Our target is a CAP domain-containing protein from Streptomyces: MVLTVAAGMYVAAPATGTPAAAAPREAAAPGRAATGQAARFVRDVVSLVNAEREKAGCGPLHSEGHLRSAAQGHADDMAARDYYEHHSPEGRDAGDRMSGAGYEWSAWAENIHRGPKTPGRAMEDWMDSPGHRANILNCSFKDIGVGVSLAANGPWWVQDFGARR

Our starting design is a 69-residue minibinder: MYEIINFKNEEQREEILEELLKEYKSEKSKEAVKNFVKEAEEKGLILTVDEVFMKLTEFMVKNYGFAKV

A model of the two together, with the target as the first chain:
């Protein structure tokens, strides 16, 4: 987690109302339309990230399936259990999730956000936050996975950045 | 917090160090932050806040293999 603790996470993240006590019902609420929109948002975030990287002179990130699974799993878990942190309640961080998904990293970073309703707003908030922007613009990363959960207590957004061993 | 951090200035250095330690929670990340600030002081760096985060992230990846909070 970066110094601003993602100014977007704390400052711009509207403290959405108290989510239901992470009841299983909320976790099962999203329908097919919401799932399709989340997938479109994932692609949009990747596109926006690569646009910012091009402006900064970095190579584009490759959408990577293990990172995609890790990022989506974290977004879903934060939504289902109503916590907003890089570490799960069990203490697992993004590196642990990436390894668990099958990604053998030499370096990683993670950005998270809660609240923005669109990819453009999520990206704007991240780029306005020096720590999140630094992760996006780190030319050493080669791969990205994005996760989006459109649950009522969100939306929840996760960017996982990686470089392989 | 200052918009520009002169790492030779004790007040500015202490302020940015405190802010970074609040955000980087793991012991390994805190170690990386402290080492970065010490190196920045030794080099006499003068950085905007944005540059602090970019250089810290580069330092963490280079020396620790991750940029995590």
């Amino acid at each position: 987690m970066v110094l601003t603790v993602a100014a977007g996470m704390y400052v711009a993240a509207p403290a959405t109302g108290t989510p239901a006590a992470a009841a299983p019902r909320e976790a099962a609420a999203p329908g097919r339309a919401a799932t399709g929109q989340a997938a479109r948002f994932v692609r949009d975030v990747v596109s926006l990230v690569n646009a910012e990287r091009e402006k900064a002179g970095c190579g584009p990130l490759h959408s990577e399936g293990h990172l995609r699974s890790a990022a989506q799993g974290h977004a879903d878990d934060m939504a289902a259990r109503d916590y907003y942190e890089h570490h799960s309640p069990e203490g697992r961080d993004a590196g642990d999730r990436m390894s668990g998904a099958g990604y053998e990293w030499s370096a990683w970073a993670e950005n998270i956000h809660r609240g923005p309703k669109t990819p453009g707003r999520a990206m704007e908030d991240w780029m306005d936050s020096p720590g999140h922007r630094a992760n996006i613009l780190n030319c050493s990363f080669k791969d990205i996975g994005v996760g989006v959960s459109l649950a009522a207590n969100g939306p929840w957004w996760v960017q996982d950045f990686g470089a392989r061993r | 917090m200052y918009e520009i951090i002169n790492f030779k200035n004790e007040e500015q250095r202490e302020e940015i160090l405190e802010e970074l330690l609040k955000e980087y929670k793991s012991e390994k990340s805190k170690e990386a932050v402290k080492n970065f600030v010490k190196e920045a002081e030794e080099k006499g760096l003068i950085l905007t806040v944005d540059e602090v985060f970019m250089k810290l992230t580069e330092f963490m990846v280079k020396n620790y293999g991750f940029a995590k909070v």

Let's look at the site. The target offers a strand from Ser106 to Asn111, a helical stretch from Pro130 to Leu137, and loops carrying His86, His87, Asp93, Asn138 and Phe141. Nothing here comes from an assay; every structure and outcome is a model's prediction. Each mutant is built on the best design so far, which we'll call the template.

We begin in the binder's C-terminal tail. With A67F and V69Y, the binder likely ranks below the template. Both swaps put aromatic rings in place of small aliphatic groups, but neither design docks convincingly, so contacts offer no explanation.

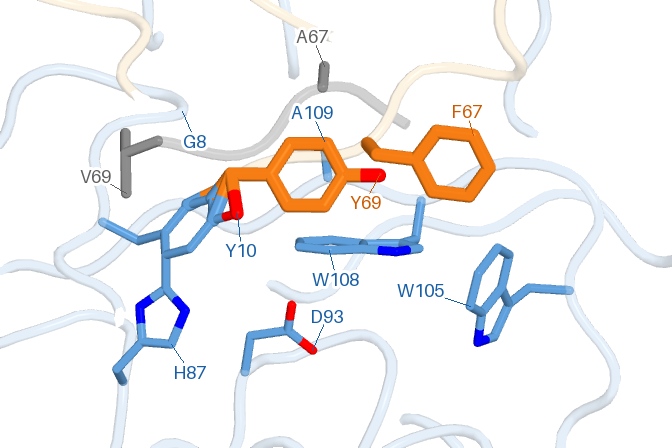
Here are A67F and V69Y, old side chains gray and new ones orange, with target residues including His87, Asp93 and Trp108 in blue. Each close-up shows one of several predicted models, with close polar atoms joined by dashes; the description keeps to bonds found in a majority of the models.

Next, E23I and Y24M seem to do nothing to predicted binding. They trade an acid and an aromatic ring at the end of the binder's first helix for nonpolar side chains. There is still no reliable binding mode, and we keep the template.

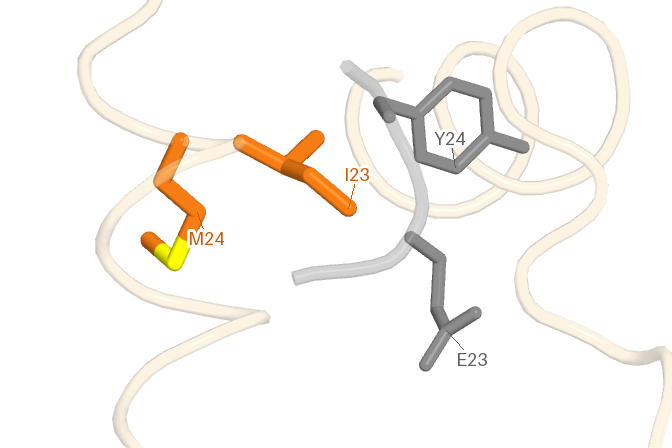
E23I and Y24M appear with the old binder laid onto the new pose, and no target residue near enough to draw.

With M1F and I16V in place, predicted binding is about the same as for the template. The binder's N-terminus gains a ring and its first helix loses a little bulk, but its placement stays uncertain. Neither swap is kept.

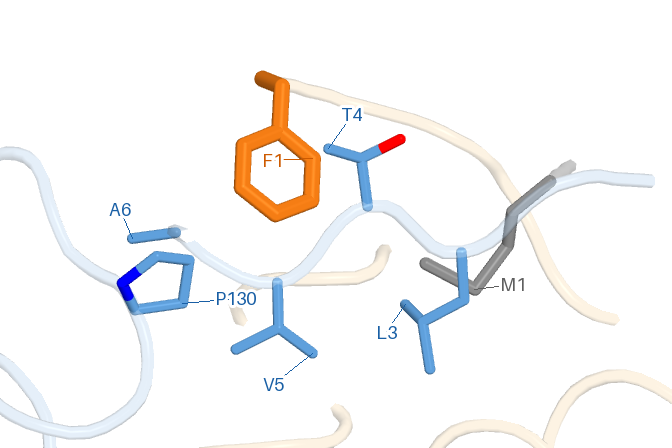
This is M1F, the old binder laid onto the new pose, with target Leu3 through Ala6 and Pro130.

Against the target, the T57S and A67V mutant is predicted to perform better than the template. Now we have an interface to read. Binder Ser57, in the third helix, hydrogen-bonds to target Asn138. In the tail, Val67 pairs its backbone with that of target Trp108 and rests against Asn135. Perhaps serine fits where branched threonine is crowded, while valine adds packing and favors an extended backbone. We can't separate the two, and both go forward.

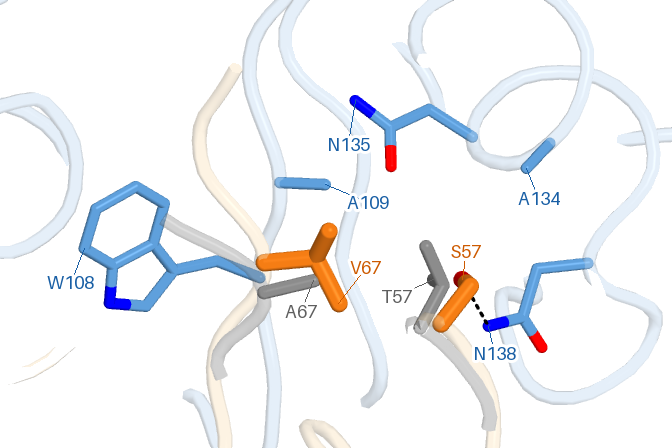
T57S and A67V are shown with target Trp108, Ala134, Asn135 and Asn138.

With K22T and G65V, the binder likely ranks below this new template, and its docking becomes uncertain. Binder Lys22 has no lasting target contact, but Gly65 makes a backbone hydrogen bond with target Trp108. Glycine allows conformations that valine resists, so I suspect the tail is strained, although K22T could contribute.

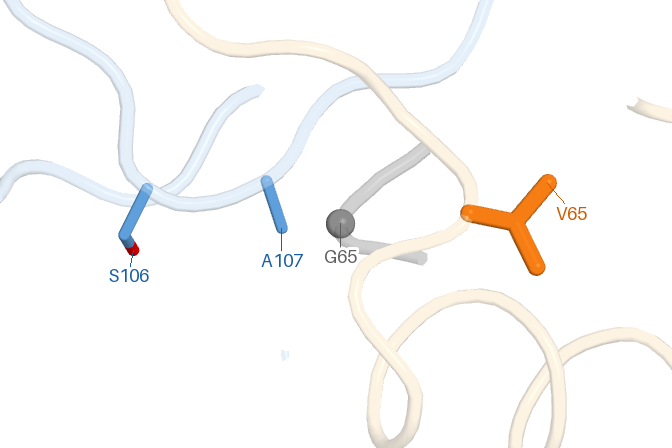
G65V is laid onto the template's pose, beside target Ser106 and Ala107.

Together, V61F and V67I seem to leave predicted binding about where it is. Binder Val61 sits against target Ala107 and Phe141; phenylalanine keeps those neighbors and also reaches Ser140 and Ala163. But binder Ile67 only grazes target Asp93 and Trp108, without valine's backbone pairing, and as the binder shifts, its Lys68 lets go of target His87. Gains and losses may cancel. The template stays.

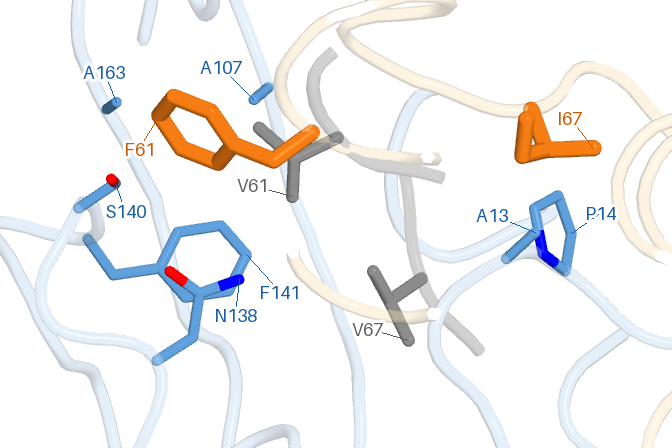
V61F and V67I appear with target residues including Ala107, Ser140, Phe141 and Ala163.

With S57F and E58K in place, modelled binding is far weaker than for the template, with no dependable pose. Binder Glu58 only brushes target Asn138, whereas Ser57 hydrogen-bonds to it. Replacing that hydroxyl with a bulky ring plausibly pushes the helix away, though the charge reversal next door may matter too.

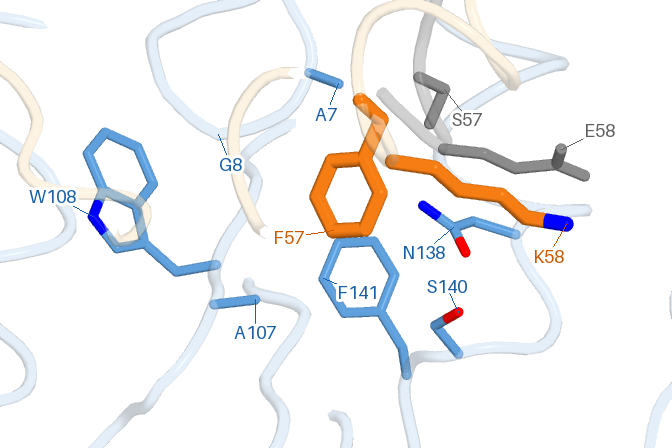
Here are S57F and E58K, with target residues including Asn138, Ser140 and Phe141.

The M54Y and V61S mutant is expected to perform worse than the template. Binder Met54 lies against target Ala134 and Leu137, and Val61 against Ala107 and Phe141. These are nonpolar surfaces, which a rigid phenol and a small polar serine may suit poorly. The mutant can't be placed reliably.

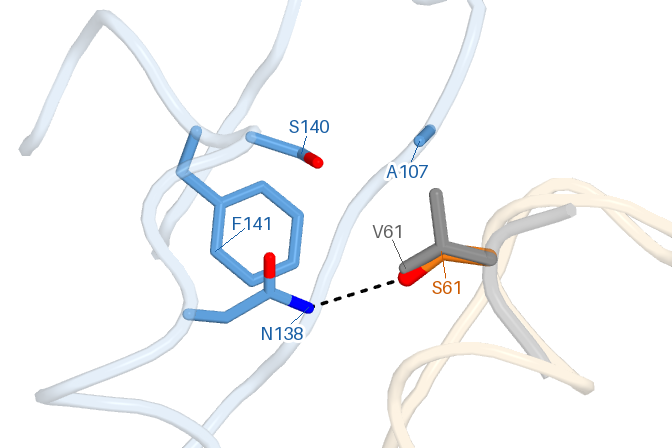
V61S is shown with target Ala107, Asn138, Ser140 and Phe141.

With F53Q and V67M, the binder likely ranks far below the template, and no clear binding mode remains. Binder Phe53 covers target Pro130 and Gly131, a natural resting place for a flat ring and probably a poor one for polar glutamine. Meanwhile, long, flexible methionine replaces the compact valine beside target Asn135. Either swap could be responsible.

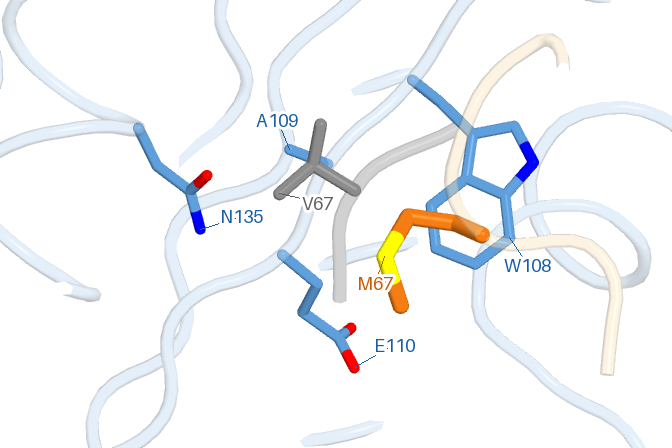
V67M is laid onto the template's pose, with target Trp108, Ala109, Glu110 and Asn135.

The F53W and S57L swaps seem to hurt predicted binding badly. Both enlarge side chains on one face of the binder's third helix, where Phe53 meets target Pro130 and Gly131, and Ser57 bonds to Asn138. Leucine also lacks a hydroxyl. The docking turns uncertain, perhaps because this face has little spare room.

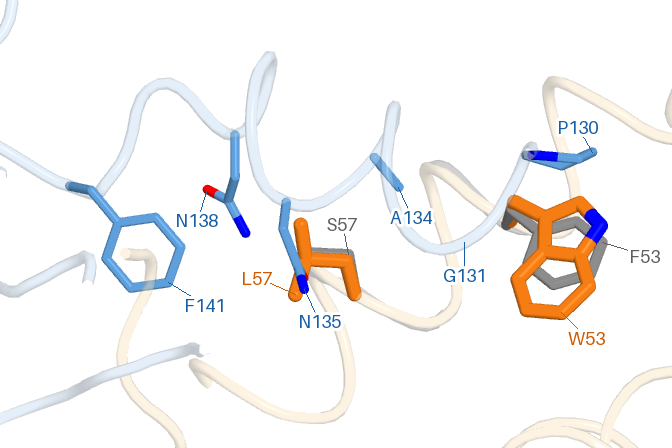
F53W and S57L are overlaid on the template's pose, near target Pro130, Gly131, Ala134 and Asn138.

With V69L in place, predicted binding is stronger than for the template, and here we can credit a single swap. Binder Val69 touches target Gly131 and His132 and has a backbone hydrogen bond to His86. Leucine keeps the packing but loses that bond as the pose adjusts. Its longer reach may fit this surface better, though the contacts alone don't show why. We carry Leu69 forward.

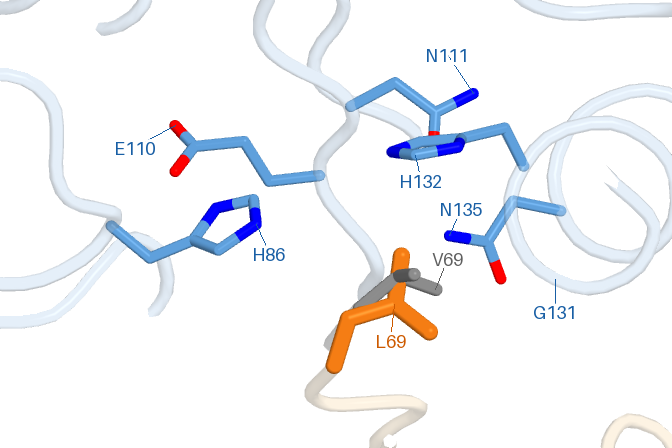
V69L appears among target residues including His86, Gly131 and His132.

Against the target, the E19W and V67S mutant is predicted to fare worse than the template. Binder position 19 makes no persistent contact either way. Ser67 keeps the backbone pairing with target Trp108, extends it to Glu110, and hydrogen-bonds to Asn135. Yet the binder moves, and its Ser57 loses a backbone hydrogen bond to target Asn138. New polar contacts must pay for displacing water, and these may not cover the losses.

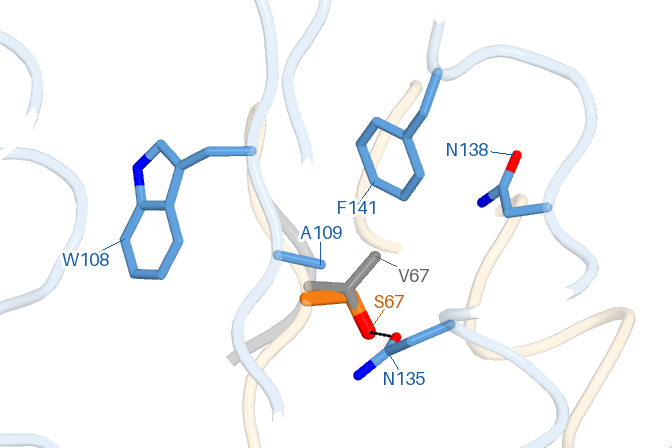
V67S is shown with target Trp108, Ala109, Asn135, Asn138 and Phe141.

With V61A and V67M, the binder likely ranks far below the template and has no trustworthy pose. Alanine offers less than binder Val61 to target Ala107 and Phe141, and methionine may disturb the tail's pairing with target Trp108. Met67 again accompanies a large drop, but again it has a partner.

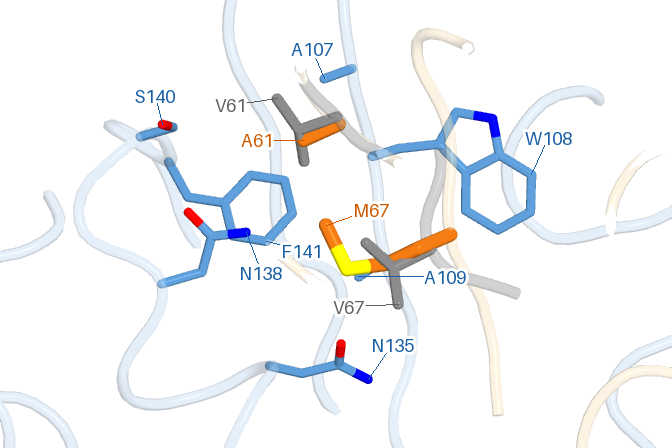
Here are V61A and V67M, with target residues including Ala107, Trp108, Asn135 and Phe141.

The E23Y swap seems to hurt predicted binding severely. Binder Glu23 has no stable target contact in this template, yet with tyrosine the binder no longer docks convincingly. The contacts don't explain it. The earlier, neutral mutant containing E23I tells us little, since it had no defined interface to lose.

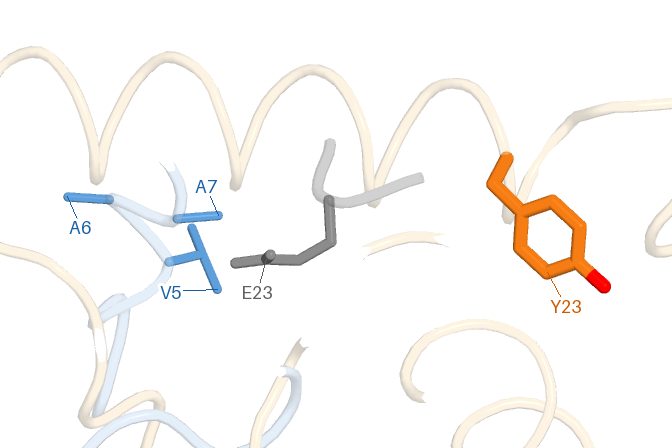
E23Y is laid onto the template's pose, with target Val5, Ala6 and Ala7.

With N6D and K68E in place, computed binding is stronger than for the template. Binder position 6, in a strand, stays out of steady contact. Lys68 forms a salt bridge with target Asp93, so glutamate puts like charges close together. But Glu68 retains the hydrogen bond to target His87 and the packing against Trp108, and adds contact with His86. The pose shifts, and binder Lys28 now pairs with Asp93. That rearrangement may outweigh the repulsion, although neither swap is tested alone. Both stay.

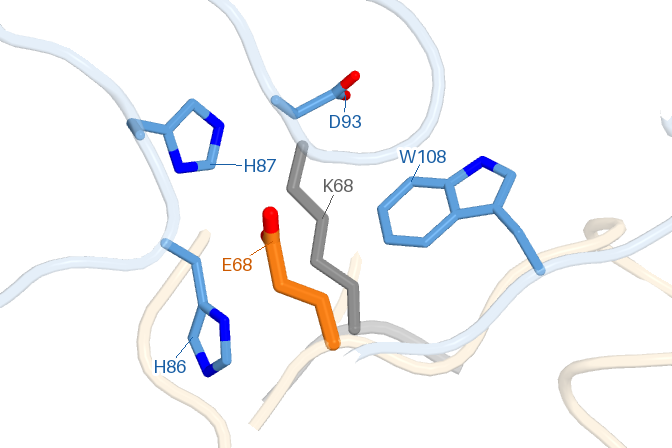
K68E appears with target His86, His87, Asp93 and Trp108.

The D50Y and G65I mutant is predicted to perform far worse than the template, and its placement becomes unclear. Tyrosine can't make binder Asp50's salt bridge to target Arg133, and branched isoleucine may strain the tail where Gly65 bonds to target Trp108. Either could explain the drop.

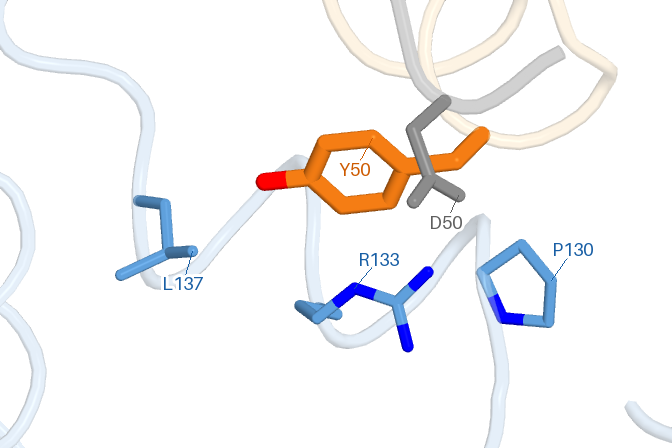
D50Y is shown with target Pro130, Arg133 and Leu137.

With K28S and D50E, the binder likely ranks above the template. Ser28, in the binder's second helix, gives up the salt bridge to target Asp93, while Glu50 keeps the one that Asp50 makes with target Arg133. The pose moves again. Glutamate's extra length may ease that pairing, but the contacts don't settle which swap helps. We keep both.

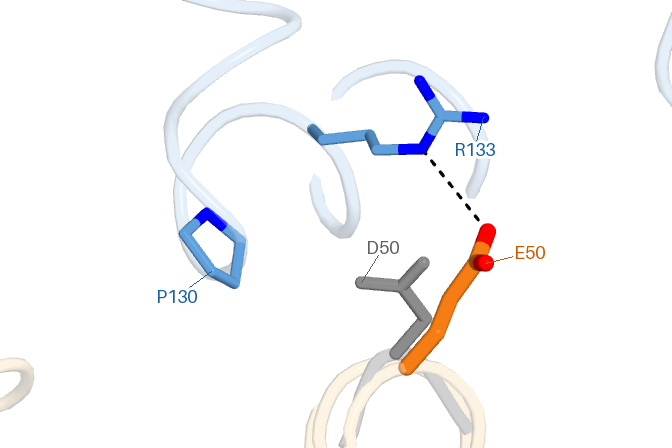
D50E appears with target Pro130 and Arg133.

That brings us to the best design: MYEIIDFKNEEQREEILEELLKEYKSESSKEAVKNFVKEAEEKGLILTVEEVFMKLSEFMVKNYGFVEL

It carries N6D, K28S, D50E, T57S, A67V, K68E and V69L, and is predicted to bind far better than the start, with a confidently modelled interface. Binder Glu23 now hydrogen-bonds to target Ser129 and the backbone of Gly131.

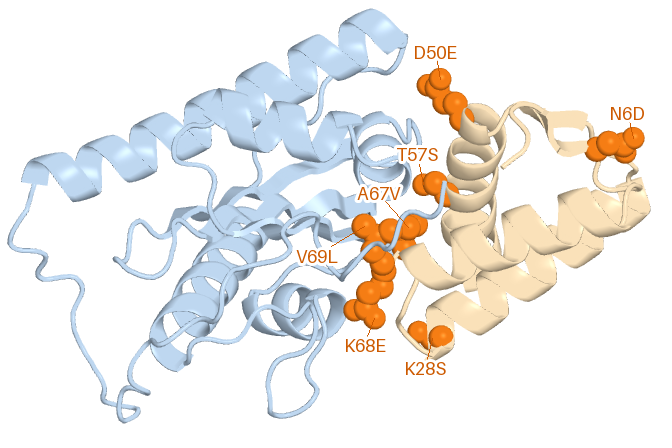
The final complex shows the target in pale blue and the binder in pale orange, with side chains changed from the start as orange spheres.

So what does this target want? Along the binder's third helix, the predictions favor an acid at 50 for target Arg133, phenylalanine at 53 over Pro130 and Gly131, and methionine at 54 against Ala134 and Leu137. They favor a small serine at 57 for target Asn138, and a nonpolar group of at least valine's size at 61 for Ala107 and Phe141.

In the binder's tail, they favor Gly65 and Val67 pairing with the backbone of target Trp108, while Phe66 lies against that residue. Binder Glu68 meets target His86 and His87, and Leu69 covers Gly131 and His132.

They disfavor bulk at binder position 57, branched residues at 65, methionine or serine at 67, and tyrosine in place of Glu23. Only that last warning rests on a single swap, so hold the others more loosely.